Side-chain changes in a minibinder designed against a YceI family protein

The target is a YceI family protein from Pseudomonadota.

Target sequence: MKKRLALLLFVLTPLVQAADYNVDIEGQHAFVQFKINHLGFSWLYGRFDTFDGSFSYDENAPEKAAIQMTVQTNSVNSNHAERDKHLRSDDFLNVAAHPTAKFVSTSFSPGADGHGTMTGDLTINGVTNKVELDVQFVGAGDDPWGGHRRGYEATTEISLSEYKIKRNLGPASDKLYLTVSVEGVKK

Starting binder sequence: SLSSQELQQMIIEALEQLIQYLQRVLAMGGDSPESQQDQEILRWMIERSEEILERRREAEGQEVSEDRHSIALYIIREHQRIGQMLENQFRNQ

Folding the sequences together gives this model.
Amino acid sequence: MKKRLALLLFVLTPLVQAADYNVDIEGQHAFVQFKINHLGFSWLYGRFDTFDGSFSYDENAPEKAAIQMTVQTNSVNSNHAERDKHLRSDDFLNVAAHPTAKFVSTSFSPGADGHGTMTGDLTINGVTNKVELDVQFVGAGDDPWGGHRRGYEATTEISLSEYKIKRNLGPASDKLYLTVSVEGVKK
Amino acid sequence: SLSSQELQQMIIEALEQLIQYLQRVLAMGGDSPESQQDQEILRWMIERSEEILERRREAEGQEVSEDRHSIALYIIREHQRIGQMLENQFRNQ
Repeated sequence: MKKRLALLLFVLTPLVQAADYNVDIEGQHAFVQFKINHLGFSWLYGRFDTFDGSFSYDENAPEKAAIQMTVQTNSVNSNHAERDKHLRSDDFLNVAAHPTAKFVSTSFSPGADGHGTMTGDLTINGVTNKVELDVQFVGAGDDPWGGHRRGYEATTEISLSEYKIKRNLGPASDKLYLTVSVEGVKK
Repeated sequence: SLSSQELQQMIIEALEQLIQYLQRVLAMGGDSPESQQDQEILRWMIERSEEILERRREAEGQEVSEDRHSIALYIIREHQRIGQMLENQFRNQ
């Protein structure tokens, strides 16, 4: 009974593999962007300027690819300072109570031609939901500085109301479209 | 400079005037699908402005942060700007 219980507890603990790429923040080769429909007239674009992350990739086991990203929510930038103040308030991101948003991948299904599907847990406003990302491999290779780089673009859409965000920017603004571009530098 | 209490009173009066204005613009709307979509935007702006006004009246005599004042002023300006755009559209229809 003790051996079976110990084995069961060990099986419930996920295997953590060390990340082998750091997202290139120093070179500004990463972006966390969003767009939202503004009143049916146009797309309102914004981004988060401050974030970090790391990911792992093994060409012999591509389904084990994993990423984590942490975003500083006070870094929201919609190209309008007064709107950004509103977005930081408890009407939206509630930065004072929730200084970070986080994504932690849980699985990856590689596909054809560098496409894949990643599932993970997205936390915004203290609420965690499972999301599915469409992932596109962009490229990999040795860089001119003696390192090795690997790049991806990922997209998804989320519902702000599913994160208990209290307000919106108009009748058509519950759905938010995310685009994340990362270039990782191998450790 | 304006005290927080004086700014609160200015915001209440501005919201009251904004709501009356948006209601007049809403009444200019017609039956076309385009006009009905614009009327939905106006109703949303009126409801949002009424919510802010109600919170301000409930908070009378209480401290309201400078950030909450700035946000309210931003919303008033945006709703006025959009209301003017929709008024012009209704006059050209």

Every structure and every effect on binding described here comes from computation, not experiment.

Design 1. The starting binder receives R48F, Y74F, I75L and M85N. Its Arg48 pairs with target Asp91 but also lies against the like-charged Arg167. Binder Tyr74 rests on target His80, Glu82 and Arg83, Ile75 on His86, and Met85 on Phe41. The result is a poorer predicted binder. Its placement is too uncertain to show new contacts or single out a cause.

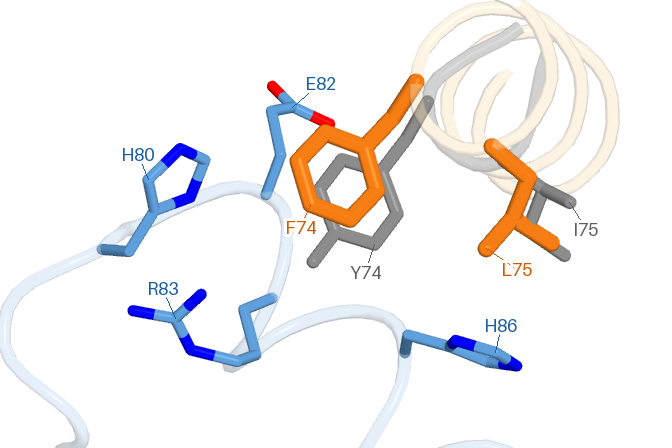
Close-up of Y74F and I75L near target His80, Glu82, Arg83 and His86, with old side chains gray, new ones orange and target residues blue. Throughout, dashed lines are the polar contacts of just the one model drawn; the discussion ignores those that don't recur across predictions.

Design 2. S4N, Q37H, I52V and S70E alter residues with no steady contact, apart from Ser70 grazing target Lys85. The design comes out ahead in the prediction and becomes the parent. His37 hydrogen-bonds to the backbone of target Leu39, and Glu70 forms a salt bridge with Lys85. Asn4 and Val52 stay clear of the target, so the new polar contacts probably explain the gain, though neither is tested alone.

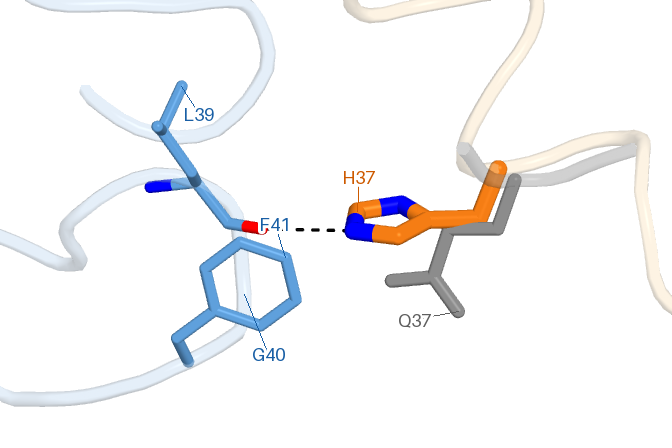
Close-up of Q37H with target Leu39, Gly40 and Phe41.

Design 3. The changes are I41T, E51L, R68H and R77A. In the parent, Ile41 sits against target Leu39 and Phe41, while Glu51 pairs with target Arg167, Arg68 with Asp90 and Asp91, and Arg77 with Glu82. This is a far poorer predicted binder, and it cannot be placed reliably. Removing charges on both contacting helices while making a hydrophobic contact more polar may be too much at once.

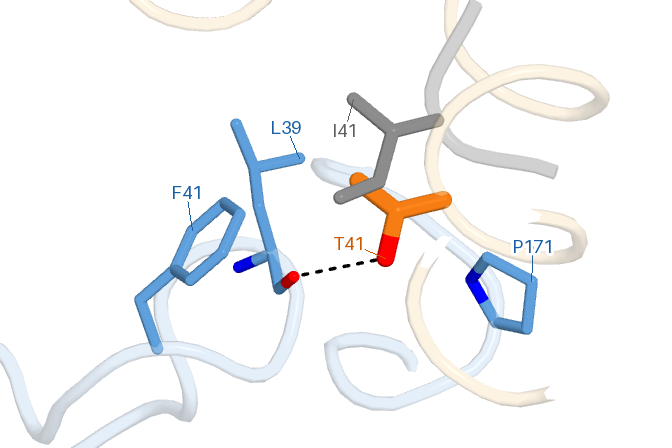
Close-up of I41T with target Leu39, Phe41 and Pro171.

Design 4. Q20A, away from the interface, accompanies R48E and E51Y. Binder Arg48 bonds to target His86 and Asp91 but crowds Arg167, the partner of binder Glu51. The prediction puts this design ahead, making it the new parent. Glu48 takes over the salt bridge to Arg167, while Tyr51 lies against that arginine and hydrogen-bonds to Asp91. Binder Trp44 gains packing with target Leu39 and Asn168, although binder Met85 leaves Phe41. The pair of changes plausibly replaces repulsion with attraction while keeping a partner for Asp91.

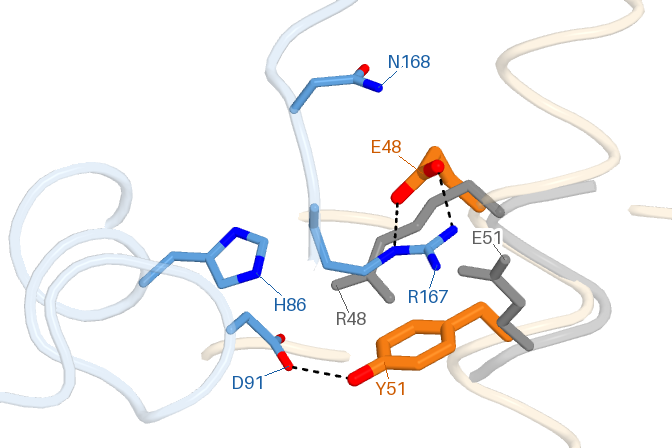
Close-up of R48E and E51Y with target His86, Asp91, Arg167 and Asn168.

Design 5. E47M, Y51I and Y74D replace a glutamate that brushes target Arg167, the tyrosine between Asp91 and Arg167, and the tyrosine covering His80, Glu82 and Arg83. The design falls far behind in the prediction, with no dependable binding geometry. Both rings are gone, Ile51 cannot supply a side-chain hydrogen bond, and Asp74 might be repelled by target Glu82.

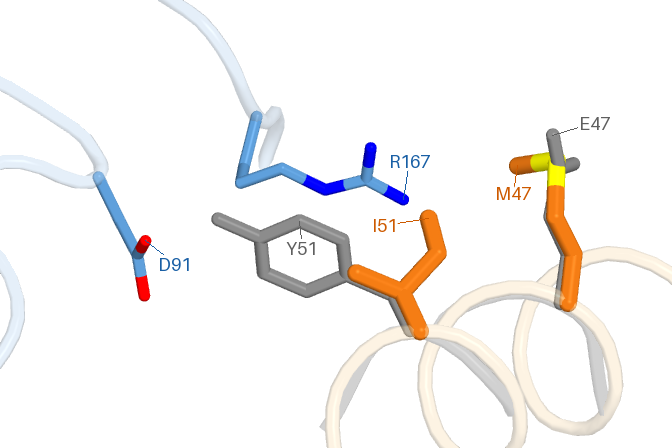
Close-up of Y51I and E47M, laid onto the parent's pose, with target Asp91 and Arg167.

Design 6. E40L, E47W and E48Q remove acids from helix 2. Glu40 contacts target Pro171, Glu47 just reaches Arg167, and Glu48 forms a salt bridge with it. A far poorer predicted binder results, and its position on the target is unresolved. Losing negative charge near Arg167 is a reasonable suspect, as is the bulk of Trp47.

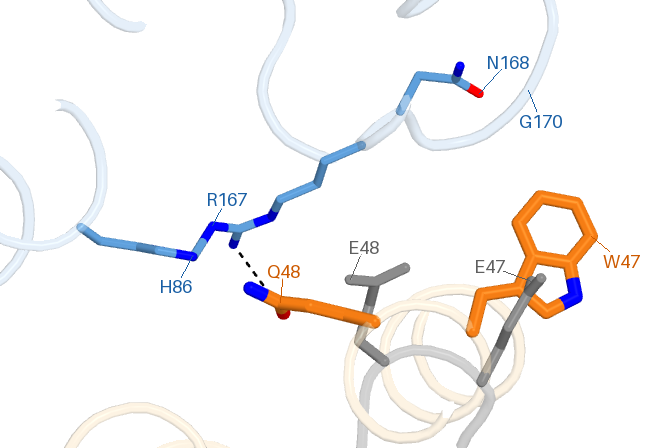
Close-up of E48Q and E47W with target His86, Arg167, Asn168 and Gly170.

Design 7. This design combines E48D, Y51L, E70Y and I75R. In the parent, Glu48 and Tyr51 engage target Arg167, Tyr51 also bonds to Asp91, Glu70 pairs with Lys85, and Ile75 touches His86. It comes out far behind in the prediction. Asp48 keeps the salt bridge, and Tyr70 hydrogen-bonds to target Glu82 and lies along Lys85, but Leu51 loses contact and binder Trp44 leaves target Leu39. Arg75 still touches His86, yet both it and binder Arg55 now sit near Arg167. Repulsion there probably compounds the loss of the tyrosine at 51.

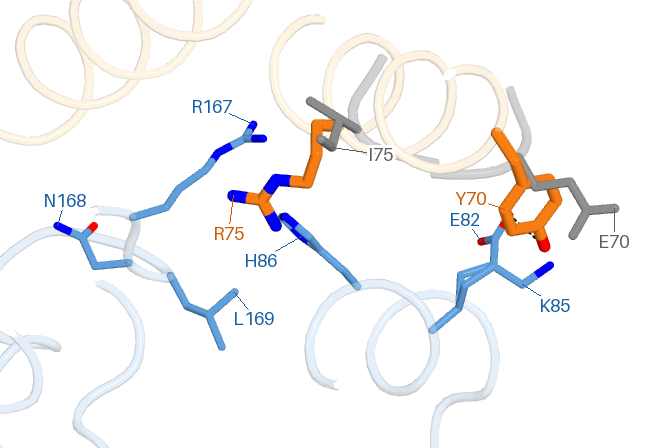
Close-up of I75R and E70Y with target Glu82, Lys85, His86, Arg167, Asn168 and Leu169.

Design 8. L2I and Q5E lie away from the target, while Y51E returns the tyrosine touching target Asp91 and Arg167 to its starting identity. The design is a poorer predicted binder. Glu51 packs and pairs with Arg167, but the hydrogen bond to Asp91 disappears. With binder Glu48 already serving Arg167, tyrosine appears more useful here than another acid.

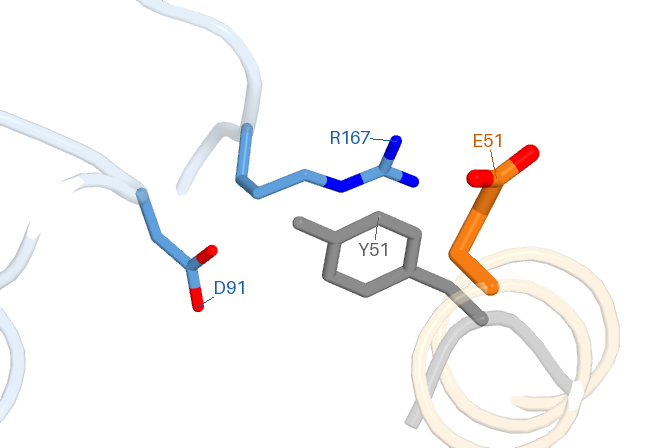
Close-up of Y51E with target Asp91 and Arg167.

Design 9. Y21L, I41V and E70S affect a tyrosine outside the interface, the isoleucine against target Leu39 and Phe41, and the glutamate paired with Lys85. The prediction places the design behind the parent. Val41 reaches only Leu39, Ser70 offers Lys85 a hydrogen bond instead of a salt bridge, and binder Glu40 loses target Pro171. Both shorter side chains at the interface may contribute.

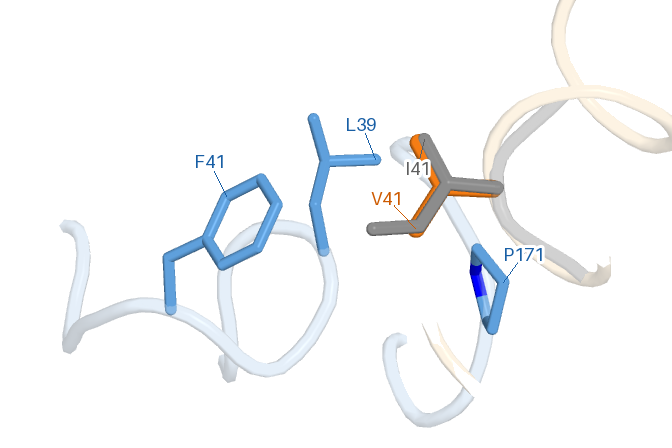
Close-up of I41V with target Leu39, Phe41 and Pro171.

Design 10. The changes are R55M, Y74R, R77K and I82V. In the parent, Arg55 pairs with target Asp90 and Asp91, Tyr74 covers His80, Glu82 and Arg83, Arg77 pairs with Glu82, and Ile82 skims Leu39. This is a much poorer predicted binder, without a trustworthy model of the complex. Chemically, Met55 cannot pair with the aspartates, and Arg74 would bring positive charge close to target Arg83.

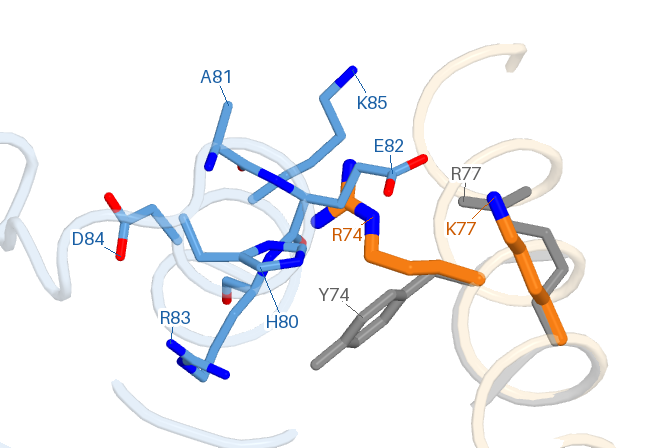
Close-up of Y74R and R77K, laid onto the parent's pose, with target His80, Ala81, Glu82, Arg83, Asp84 and Lys85.

Design 11. E48D, D67N, I75N and I82Q alter the acids paired with target Arg167 and Lys85, and the isoleucines on His86 and at the edge of Leu39. The design lands far behind in the prediction, and its orientation is uncertain. Aspartate at 48 still reaches Arg167 in design 7, so neutralizing Asp67 and making Ile75 polar may matter more, though the effects cannot be separated.

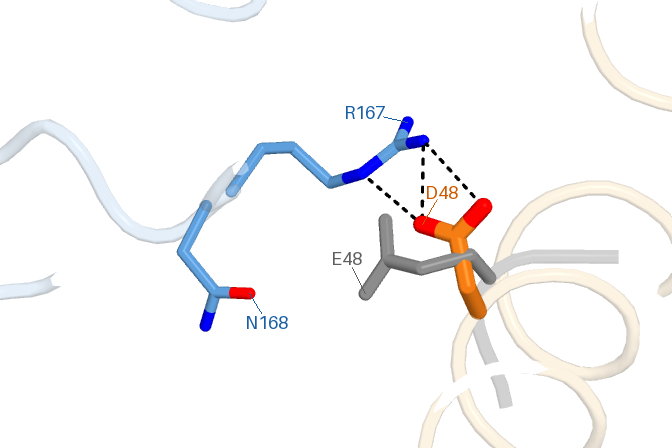
Close-up of E48D with target Arg167 and Asn168.

Design 12. R55S, D67R and I82A replace the binder's partner for target Asp90 and Asp91, its aspartate beside Lys85, and a marginal contact with Leu39. The outcome is a far poorer predicted binder with no settled placement. Ser55 gives up the charge that suits the aspartates, while Arg67 would face a like charge in Lys85, and either could account for the drop.

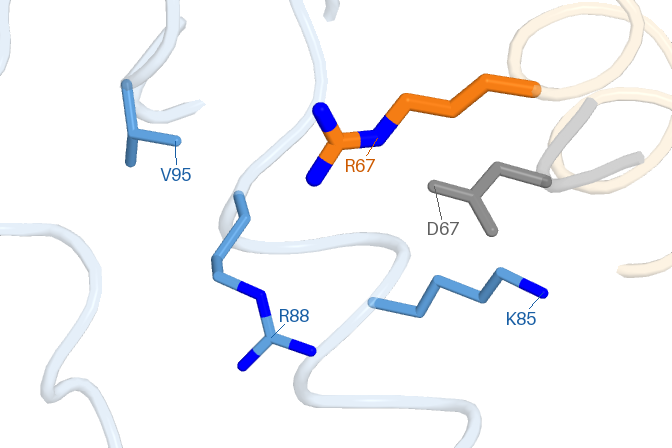
Close-up of D67R with target Lys85, Arg88 and Val95.

Design 13. E48F, R55K and E70Q each alter a salt bridge: Glu48 to target Arg167, Arg55 to Asp90 and Asp91, and Glu70 to Lys85. In the prediction, the design trails the parent by a wide margin. Phe48 rests against target His86 and Arg167, Lys55 keeps both aspartates, and Gln70 hydrogen-bonds to Lys85. Every position stays in contact, which suggests that neutral contacts substitute poorly for charge pairing with Arg167 and Lys85.

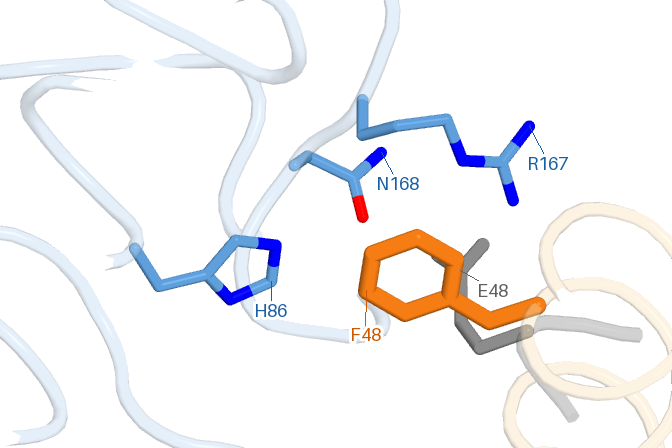
Close-up of E48F with target His86, Arg167 and Asn168.

Design 14. D38Y, R56Y and A72S change binder residues that have no steady contact with the target. This is a better predicted binder and becomes the parent. Tyr38 packs against target Phe41, while Tyr56 and Ser72 make no lasting contact, and binder Arg68 loses a hydrogen bond to target Ser89. An aromatic ring suits the nonpolar phenylalanine better than an aspartate does, so Tyr38 is the likeliest source of the gain, although it is not isolated.

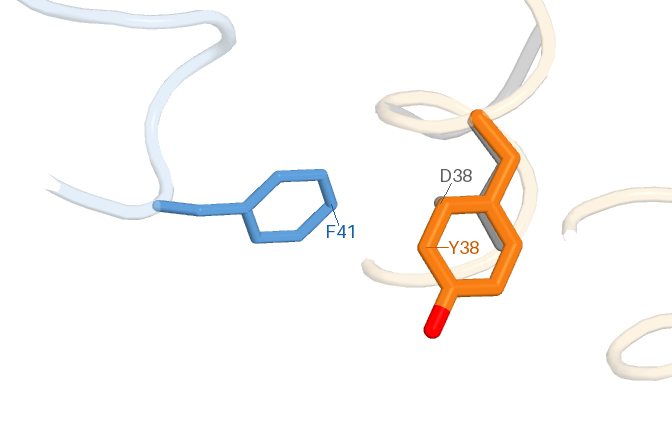
Close-up of D38Y with target Phe41.

Design 15. Q23E, Q62K and Q89N replace glutamines in the binder's helix 1, a loop and helix 3, all off the interface. The design is about level with the parent in the prediction and is not carried forward. The new residues also stay off the target, consistent with the lack of effect.

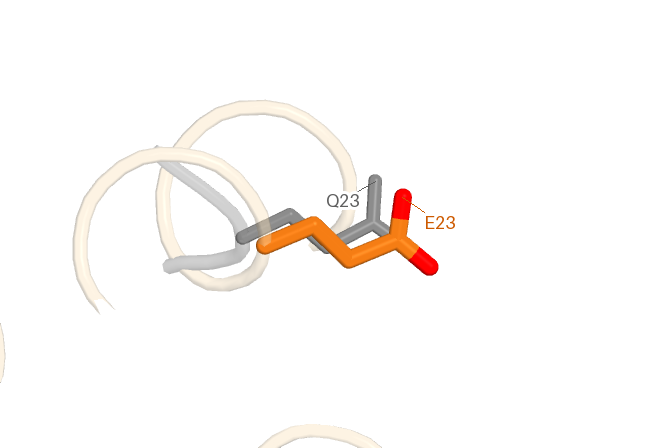
Close-up of Q23E, with no target residue near enough to be drawn.

Design 16. Q62K and Q89N now accompany R81Q, and none of the original residues holds a contact with the target. Predicted binding is essentially unchanged, so the parent stays. The replacements add no contacts, and these positions seem tolerant of polar exchanges.

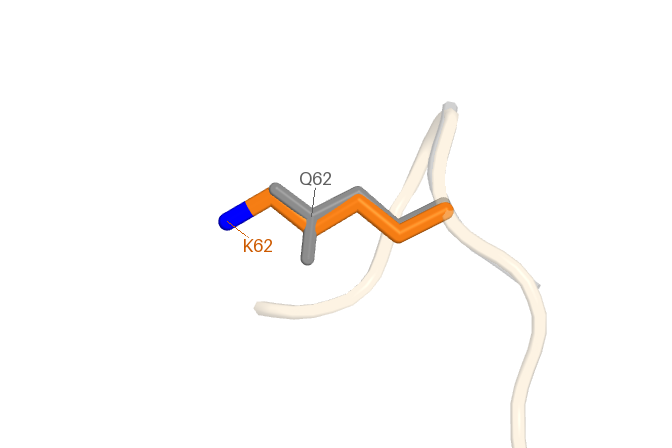
Close-up of Q62K, with no target residue near enough to be drawn.

Design 17. The changes are E47P, R68H and R77F. Binder Glu47 lightly touches target Arg167, Arg68 pairs with Asp90 and Asp91, and Arg77 pairs with Glu82. The design is a far poorer predicted binder. His68 only grazes Asp90, Phe77 makes no steady contact, and Pro47 remains at the fringe of Arg167. The lost salt bridges are a likely cause, in keeping with design 3, and proline may also strain helix 2.

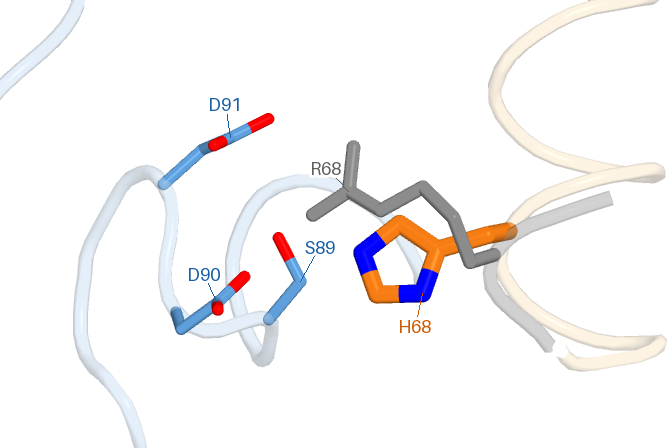
Close-up of R68H with target Ser89, Asp90 and Asp91.

Design 18. E48K, Y51N and Y74L replace the acid paired with target Arg167, the tyrosine on Asp91 and Arg167, and the tyrosine on His80, Glu82 and Arg83. It comes out far behind in the prediction. Lys48 only brushes target Lys166 and Arg167, Asn51 loses contact, and Leu74 retains just Glu82. Binder Ile82 gains packing on target Leu39, but His37 leaves Phe41. Reversed charge and smaller side chains probably combine to weaken the modelled interface.

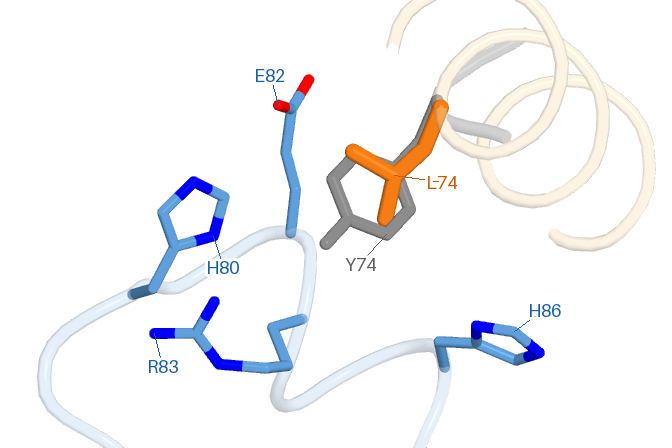
Close-up of Y74L with target His80, Glu82, Arg83 and His86.

Design 14 is the best overall, a far better predicted binder than the start, with a confidently modelled interface. It carries S4N, Q20A, Q37H, D38Y, R48E, E51Y, I52V, R56Y, S70E and A72S.

Final binder sequence: SLSNQELQQMIIEALEQLIAYLQRVLAMGGDSPESQHYQEILRWMIEESEYVLERYREAEGQEVSEDRHEISLYIIREHQRIGQMLENQFRNQ

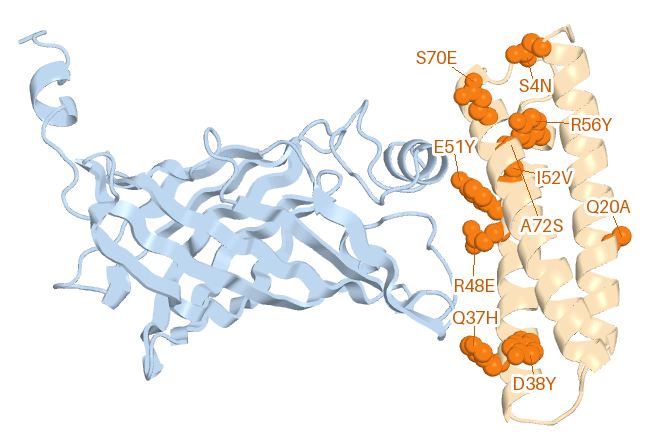
The whole final complex, with the target pale blue, the binder pale orange and side chains that differ from the start as orange spheres.

The predictions favor a binder that combines broad packing with matched charges. On helix 2, His37, Tyr38 and Ile41 supply rings and hydrophobic bulk around target Leu39 and Phe41, with His37 also bonding to the Leu39 backbone. Binder Trp44, never varied, covers target Leu39 and Asn168 through Pro171, and Glu40 also touches Pro171. Target Arg167 is best met by glutamate at 48 together with tyrosine at 51, which also bonds to Asp91.

Elsewhere, the favored pattern is arginine at 55 and 68 for target Asp90 and Asp91, arginine at 77 for Glu82, and acids at 67 and 70 for Lys85. Binder Ile71 and Ile75 provide nonpolar packing around target Lys85 and His86, and Tyr74 spans His80, Glu82 and Arg83.

Because the changes come in groups, these preferences are inferences. The predictions argue against positive charge at 48 or 75 near target Arg167, neutralizing the paired charges, shrinking binder Ile41, and replacing Tyr51 or Tyr74. Polar exchanges at the non-contacting binder positions 23, 62, 81 and 89 make little predicted difference.